User: The target is [ribosomal protein bS18]-alanine N-acetyltransferase from Turicibacter.

Target sequence: MMIRKMKESDISVLNQIHEELFHQSFNFVDYAAEKMFHYGIVLEDKGEILGYLVGQLVFEMGDLFYIAVNPTKRGNGYGLKLMDKFISDAKCLLAETISLEVRVSNQPAISLYEKCGFLRASVRKNYYSDGEDALLMVYYFNT

Starting minibinder: SRREKLRELRRLGRRFRDVLRRYRKRAKRRRAGDTDAEADLLDAIDQAILDELEAQFREILAQL

Structure prediction before any mutation:
Amino acid sequence: MMIRKMKESDISVLNQIHEELFHQSFNFVDYAAEKMFHYGIVLEDKGEILGYLVGQLVFEMGDLFYIAVNPTKRGNGYGLKLMDKFISDAKCLLAETISLEVRVSNQPAISLYEKCGFLRASVRKNYYSDGEDALLMVYYFNT
Amino acid sequence: SRREKLRELRRLGRRFRDVLRRYRKRAKRRRAGDTDAEADLLDAIDQAILDELEAQFREILAQL
Repeated sequence: MMIRKMKESDISVLNQIHEELFHQSFNFVDYAAEKMFHYGIVLEDKGEILGYLVGQLVFEMGDLFYIAVNPTKRGNGYGLKLMDKFISDAKCLLAETISLEVRVSNQPAISLYEKCGFLRASVRKNYYSDGEDALLMVYYFNT
Repeated sequence: SRREKLRELRRLGRRFRDVLRRYRKRAKRRRAGDTDAEADLLDAIDQAILDELEAQFREILAQL
């Protein structure tokens, strides 16, 4: 089991996981190409992708866009492993914050982020297409 | 000057972050299979802006 950078050969499987979990398309190409400021990692075991994380790291500012764990593999701490890697890499790049938005109803994700040290910052009304509010959460490196 | 170039790199990075963030937020608001010509146009504009910002960033970085 290892966490590694995304690569082009992952994209087909990442598309499948993303569509199943989020019912959205996402363009992984720039993350697999390691374009400037793009951050993308996968958690894999024996060639099987167990989860992924995508975001951006721009100087002192980080953003988490998506974290996903294969539904059949949940409950094994894989989300925490992905988050810990992202936070560690952001620290090495001298980030001061990481920001994210999460559905207010998504208690499992909120609990994961709080376990990682993210704090609730504000609510963004009607953020999602179905009218659900988003909770803005922020991780501060220098507290 | 070197200091002036470093300030410009930070400005470009901040602009890049803001553009990429709005691009991703727009994607999060859509369902798979949605058709929205305005959103598709905004996505294309933002991708062009990101490409230009990256090119400008690399140009200044090469001068340091």

All structures and effects on binding here are computed, not measured, and reflect how a structure prediction model judges the interface.

The first trial is R29N, in the binder's first helix. What happens?

Advisor: Binder R29 lies against target Y127, hydrogen-bonds to the backbone of N126 and Y127, and uses its own backbone to bond with S129. With the mutation, computed binding goes up sharply, and this becomes the baseline. N29 bonds to the backbone of target Y127 and S129 and rests on Y128 and S129. Elsewhere, binder R58 meets target M36, while binder A27 and R30 lose backbone bonds to target Q24. A short, neutral amide probably fits this target loop better than a long, charged arginine.

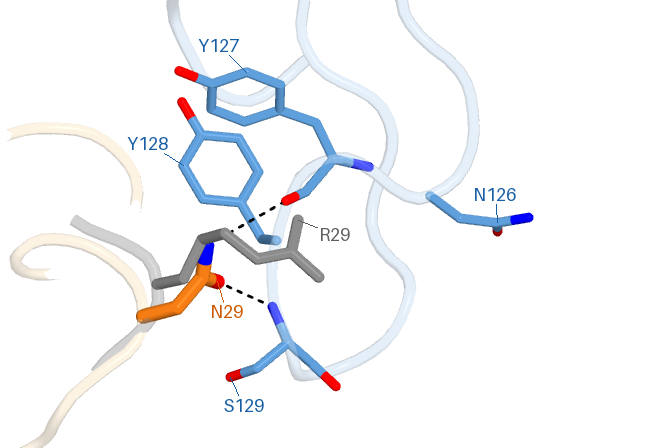
R29N beside target N126, Y127, Y128 and S129, with the old side chain gray, the new one orange and target residues blue. Here and below, any dashes link polar atoms that lie close in one sampled model; the text follows the consensus of the predictions, so the two can differ.

User: What about L20N+Y23A, in the same helix?

Advisor: Binder L20 sits against target Q56 and F65, while Y23 has no lasting contact with the target. Computed binding goes up, and both mutations join the baseline. N20 keeps both neighbours and adds a hydrogen bond to Q56, and binder A32 now touches target E19. Giving Q56 a polar partner may help, but this trial cannot separate that from the removal of the tyrosine.

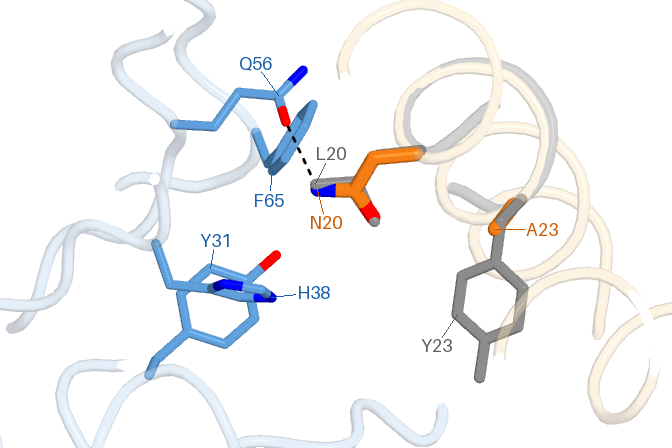
L20N+Y23A, shown with target Y31, H38, Q56 and F65.

User: How does N20Y+K28T fare?

Advisor: Binder N20 contacts target Q56 and F65. K28, further along the helix, leans on target Y66, bonds to the backbone of F65, and bonds through its own backbone to Q24. This pair sends computed binding down, so the baseline stays. Y20 hydrogen-bonds to target Y31 and H38 instead of Q56. T28 keeps the Q24 bond and touches Y128, but gives up F65 and Y66. The bulkier ring, the shorter threonine or both could be responsible.

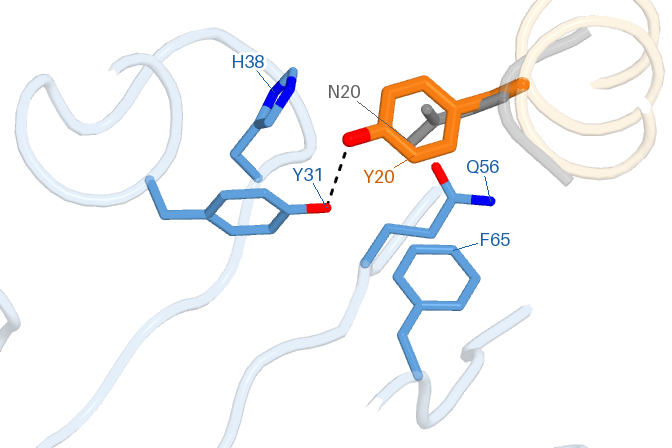
N20Y among target Y31, H38, Q56 and F65.

User: What does F57V do in the second helix?

Advisor: Binder F57 presses on a hydrophobic patch of target M36, F37 and F59. Computed binding goes up with valine, which is carried forward. V57 retains M36 and F37, and binder L9 now reaches F59. Binder R17 also shifts, gaining contacts with target D63 and S99 and leaving V58. A compact side chain may let the helices settle more comfortably against the target.

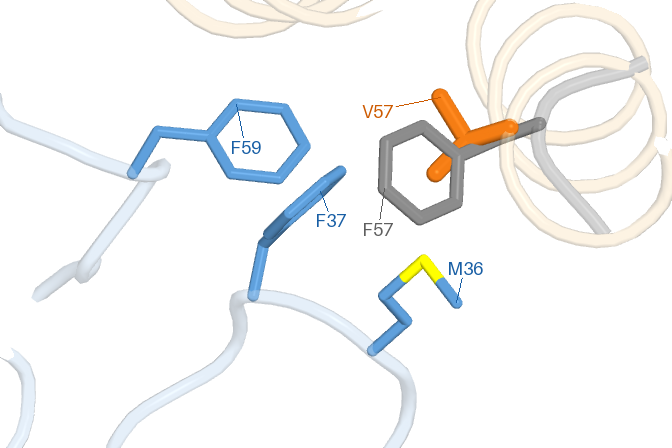
F57V facing target M36, F37 and F59.

User: And D51E, also in the second helix?

Advisor: Binder D51 forms a salt bridge with target K35. Computed binding stays about the same, and D51 remains. E51 only grazes K35, while binder Q47 gains a hydrogen bond to target D30. Either these changes offset each other or the salt bridge contributes little.

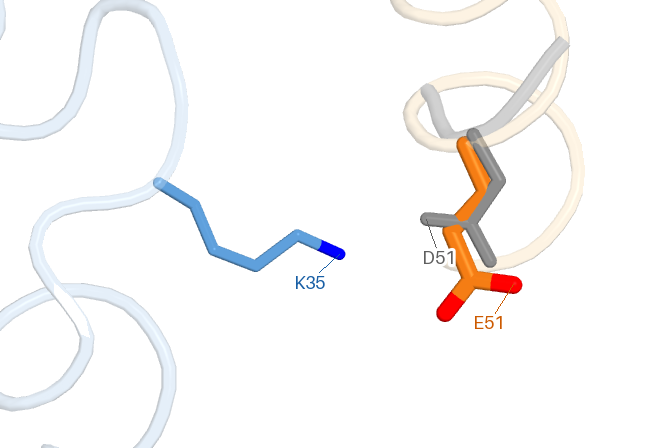
D51E next to target K35.

User: What follows from L9A?

Advisor: Binder L9, early in the first helix, rests on target F59. Here computed binding goes up, so A9 enters the baseline. Alanine hardly reaches F59, and binder R10 lies against the ring instead. Binder Q47 gains a bond to target D30, though binder D51 comes near that like charge and R17 loses its bond to target S99. Less bulk beside F59 may improve the seating, but these mixed changes give no clear explanation.

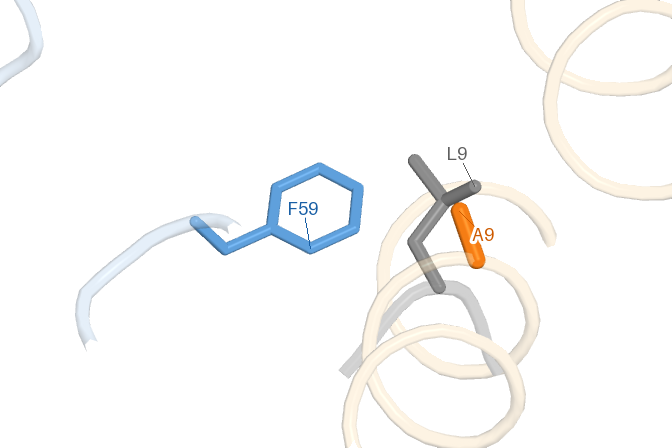
L9A near target F59.

User: How about reversing a charge with R31E?

Advisor: R31, in the binder's loop, only brushes target H23 and Q24. Computed binding is essentially unchanged, and the mutation is not kept. E31 stays just as peripheral, which suggests that charge matters little here.

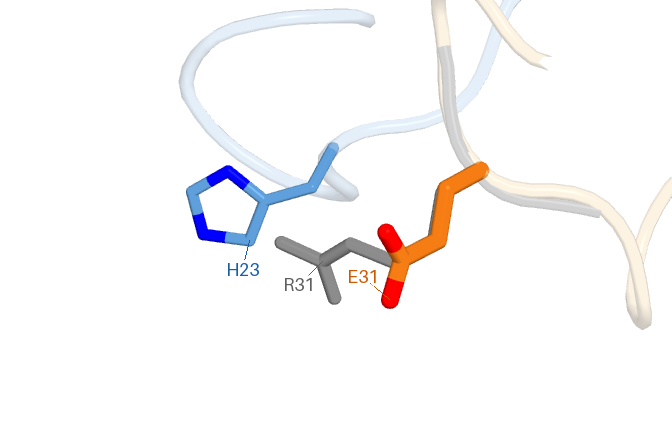
R31E alongside target H23.

User: What is the effect of D18E?

Advisor: Binder D18 is in the first helix and has no stable target partner. Computed binding holds level, leaving the baseline as it is. E18 finds no partner either, so the extra length apparently has nothing to act on.

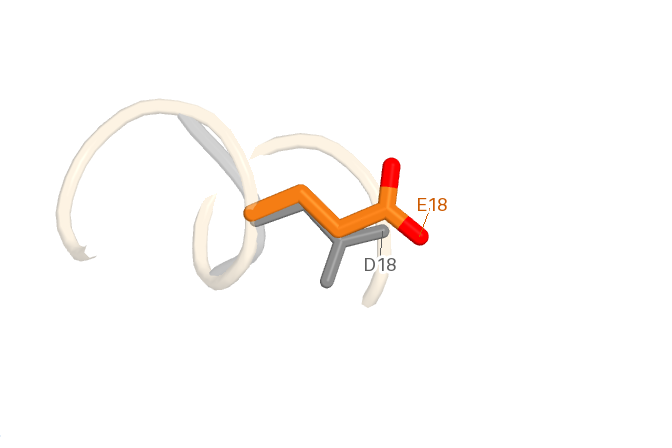
D18E, with no target residue near enough to draw.

User: What happens with V57M?

Advisor: In the current baseline, binder V57 touches target M36, F37 and F59. Methionine takes computed binding down, so valine stays. M57 touches the same residues, but binder R10 loses target F59 and binder N29 loses its bond to the backbone of target Y127. Since both phenylalanine and methionine trail valine, the patch seems to favor a compact group, with larger ones perhaps disturbing the fit elsewhere.

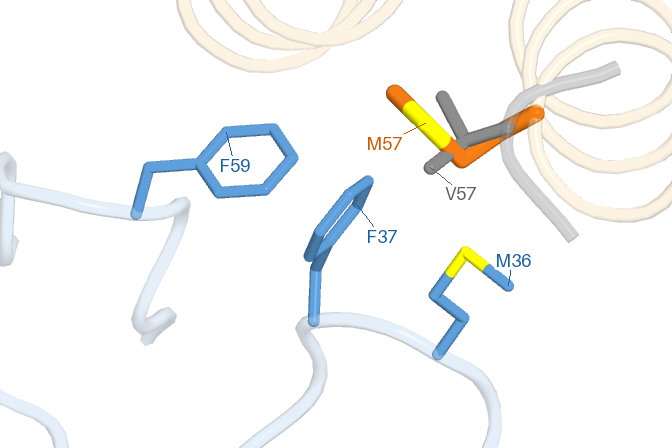
V57M against target M36, F37 and F59.

User: And R14G, in the first helix?

Advisor: Binder R14 lies on target M61. There is no appreciable change in computed binding, and R14 is retained. Glycine makes no persistent target contact, so the touch on M61 from this position looks dispensable.

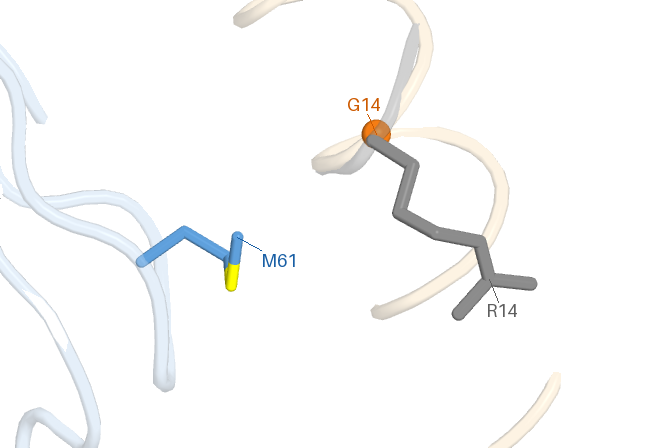
R14G beside target M61.

User: How does R24V turn out?

Advisor: Binder R24, in the first helix, lies against the rings of target F26 and F65. Computed binding goes up, making this the new baseline. V24 contacts both rings, and binder R21 now also meets F65. This aromatic surface plausibly prefers a nonpolar side chain to a long, flexible one whose charge is costly to shield from water.

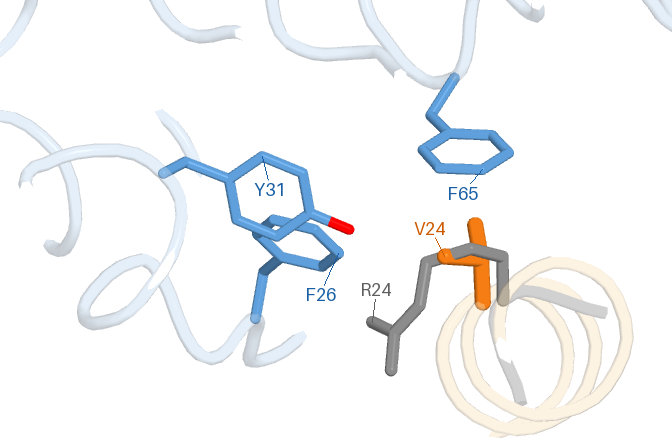
R24V with target F26, Y31 and F65.

User: What about R17H?

Advisor: Binder R17, in the first helix, touches target V58, M61 and D63, forms a salt bridge with D63, and bonds through its backbone to Q56. Computed binding barely moves, so arginine stays. H17 keeps those neighbours, with a hydrogen bond to D63 replacing the salt bridge. Binder F16 gains target V58, while binder N20 loses target F65. A full positive charge seems unnecessary here.

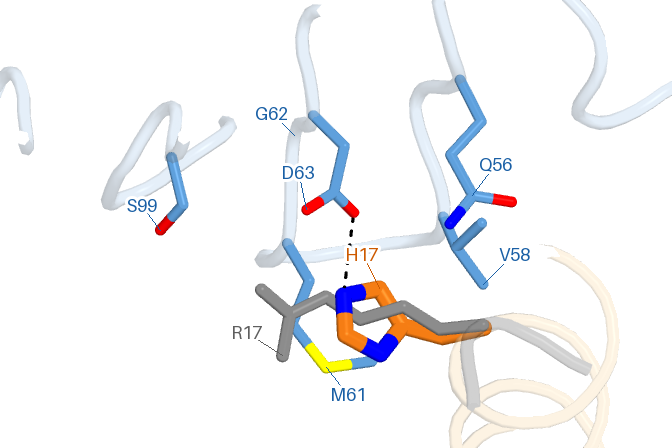
R17H amid target Q56, V58, M61, G62, D63 and S99.

User: What does E52D do?

Advisor: Binder E52, in the second helix, makes no sustained contact with the target. Computed binding is much as before, and the baseline stands. D52 likewise stays out of the interface and carries the same charge, which probably explains the indifference.

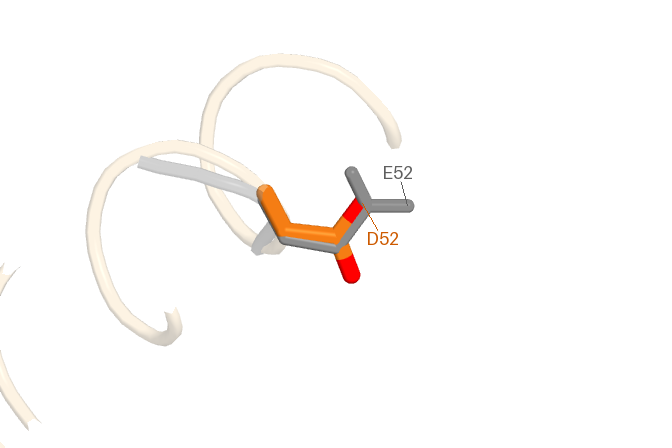
E52D, with no target residue within drawing distance.

User: And V24A?

Advisor: Binder V24 contacts target F26 and F65. With alanine, computed binding holds steady, and valine is kept. A24 retains only F65, while binder K28 gains contact with that residue and binder F16 with target V58. The earlier gain at this position may therefore owe more to removing arginine than to valine's particular shape.

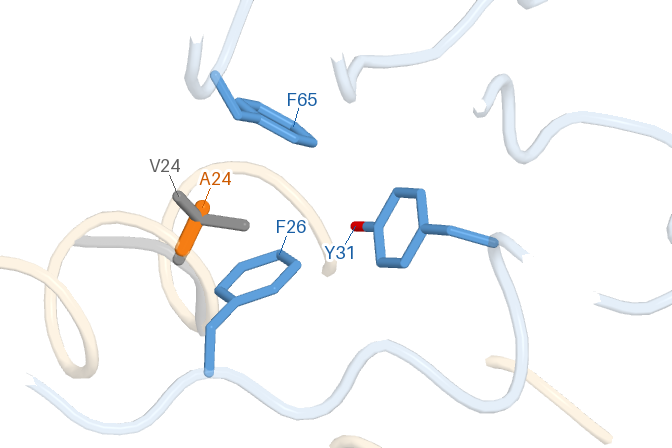
V24A near target F26, Y31 and F65.

User: How does R17F compare with the baseline?

Advisor: Binder R17 has its salt bridge to target D63, its contacts with V58 and M61, and its backbone bond to Q56. Computed binding comes out about even, so the mutation is set aside. F17 keeps the backbone bond and spreads over Q56, V58, M61, G62 and D63. The salt bridge is gone, and binder R21 loses target F65 and E101. Broader packing may compensate for the lost charge pairs.

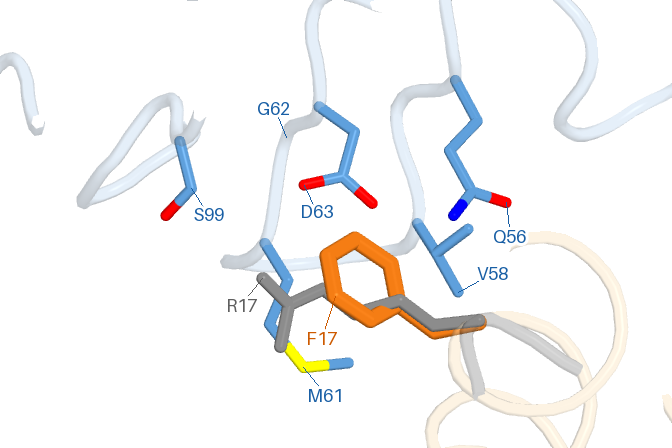
R17F among target Q56, V58, M61, G62, D63 and S99.

User: What comes of K28F+D51I, one in each helix?

Advisor: Binder K28 contacts target Q24, Y66 and the backbone of F65, while binder D51 pairs with target K35 close to the like-charged D30. Together the mutations leave computed binding about level, and neither is adopted. F28 loses the F65 bond but keeps Q24 and lies against Y66, Y127 and Y128. I51 scarcely reaches K35, and binder Q47 loses its bond to D30. Aromatic packing and relief of repulsion might balance the lost polar contacts, though the separate effects are unknown.

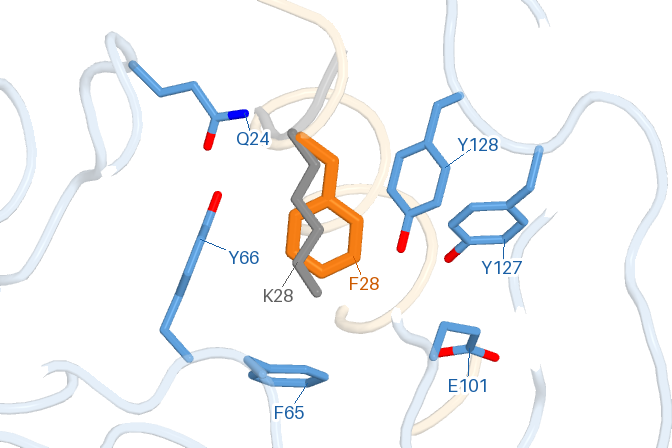
K28F with target Q24, F65, Y66, E101, Y127 and Y128.

User: What about A32V, in the binder's loop?

Advisor: Binder A32 touches target E19 and Q24 and shares a backbone-to-backbone hydrogen bond with H23. Computed binding shows no real shift, so alanine remains. V32 preserves all of this and adds packing against H23, apparently to little benefit.

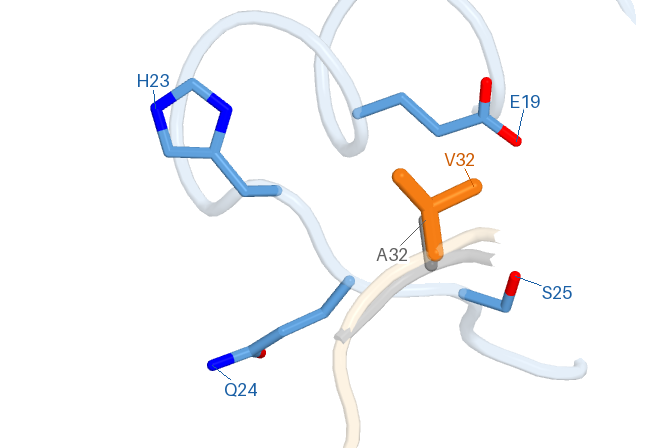
A32V beside target E19, H23, Q24 and S25.

User: And A32L?

Advisor: The starting point is again binder A32, against target E19 and Q24 and bonded to H23. Computed binding is little changed, as is true for valine, and the baseline is kept. L32 also adds packing on H23. All three residues share the backbone bond, which may matter more than side-chain size.

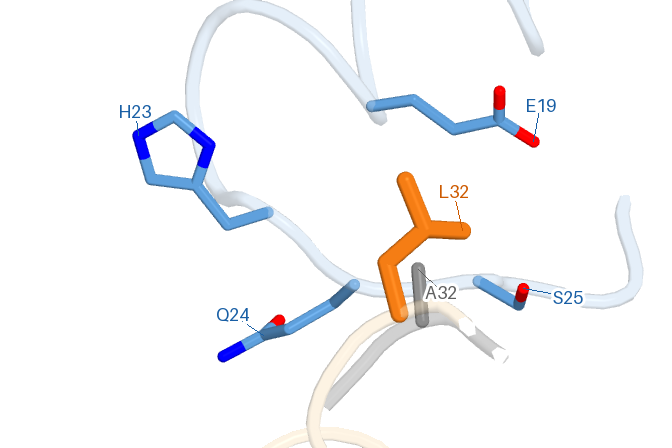
A32L next to target E19, H23, Q24 and S25.

User: What does V24I give?

Advisor: Binder V24 rests on target F26 and F65. Isoleucine leaves computed binding roughly where it is and is not carried forward. I24 touches both rings, while binder R17 loses target V58 and binder R21 loses target F65. Alanine, valine and isoleucine perform alike, consistent with a site that accepts a range of aliphatic sizes.

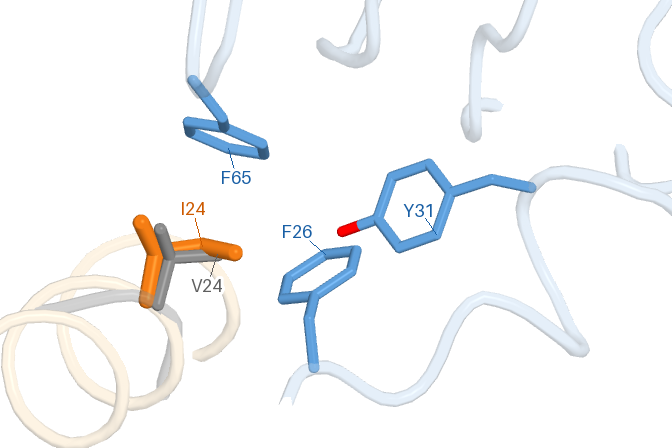
V24I facing target F26, Y31 and F65.

User: Which design ranks best overall, and what does this target want from a binder?

Advisor: The best carries L9A+L20N+Y23A+R24V+R29N+F57V. Its computed binding is far above that of the start, and its interface is predicted with confidence.

Its sequence: SRREKLREARRLGRRFRDVNRRAVKRAKNRRAGDTDAEADLLDAIDQAILDELEAQVREILAQL

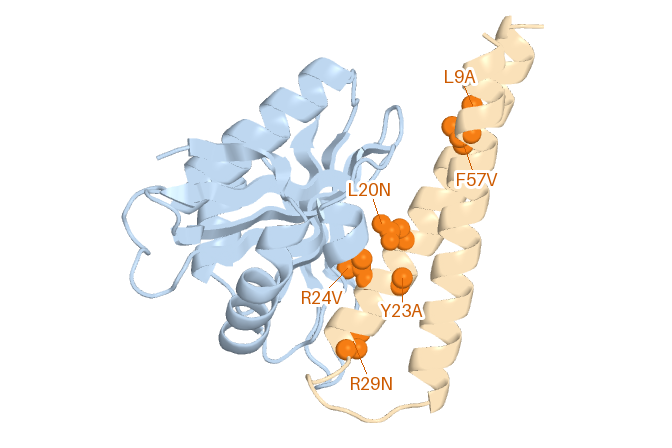
The whole final complex, with the target pale blue, the binder pale orange and side chains that differ from the start as orange spheres.

The predictions favor compact side chains at several contact points. The largest gain comes from asparagine at binder position 29, against the target loop from Y127 to S129. Position 24 suits a small or medium aliphatic residue by target F26 and F65, position 57 suits valine on M36, F37 and F59, and position 9 does better with alanine than leucine. Asparagine at 20, which bonds to target Y31 and Q56 in the final model, is favored too, though its gain is seen only together with Y23A.

The modelled interface also rests on binder F16 against target F37 and H38, binder R21 paired with target D63 and E101, and binder E54 paired with target K35, none of which is varied here. Binder position 17 accepts arginine, histidine or phenylalanine, and position 32 accepts alanine, valine or leucine, each keeping its backbone hydrogen bond.

The predictions argue against arginine at binder positions 24 and 29, phenylalanine or methionine at 57, and the combination N20Y+K28T.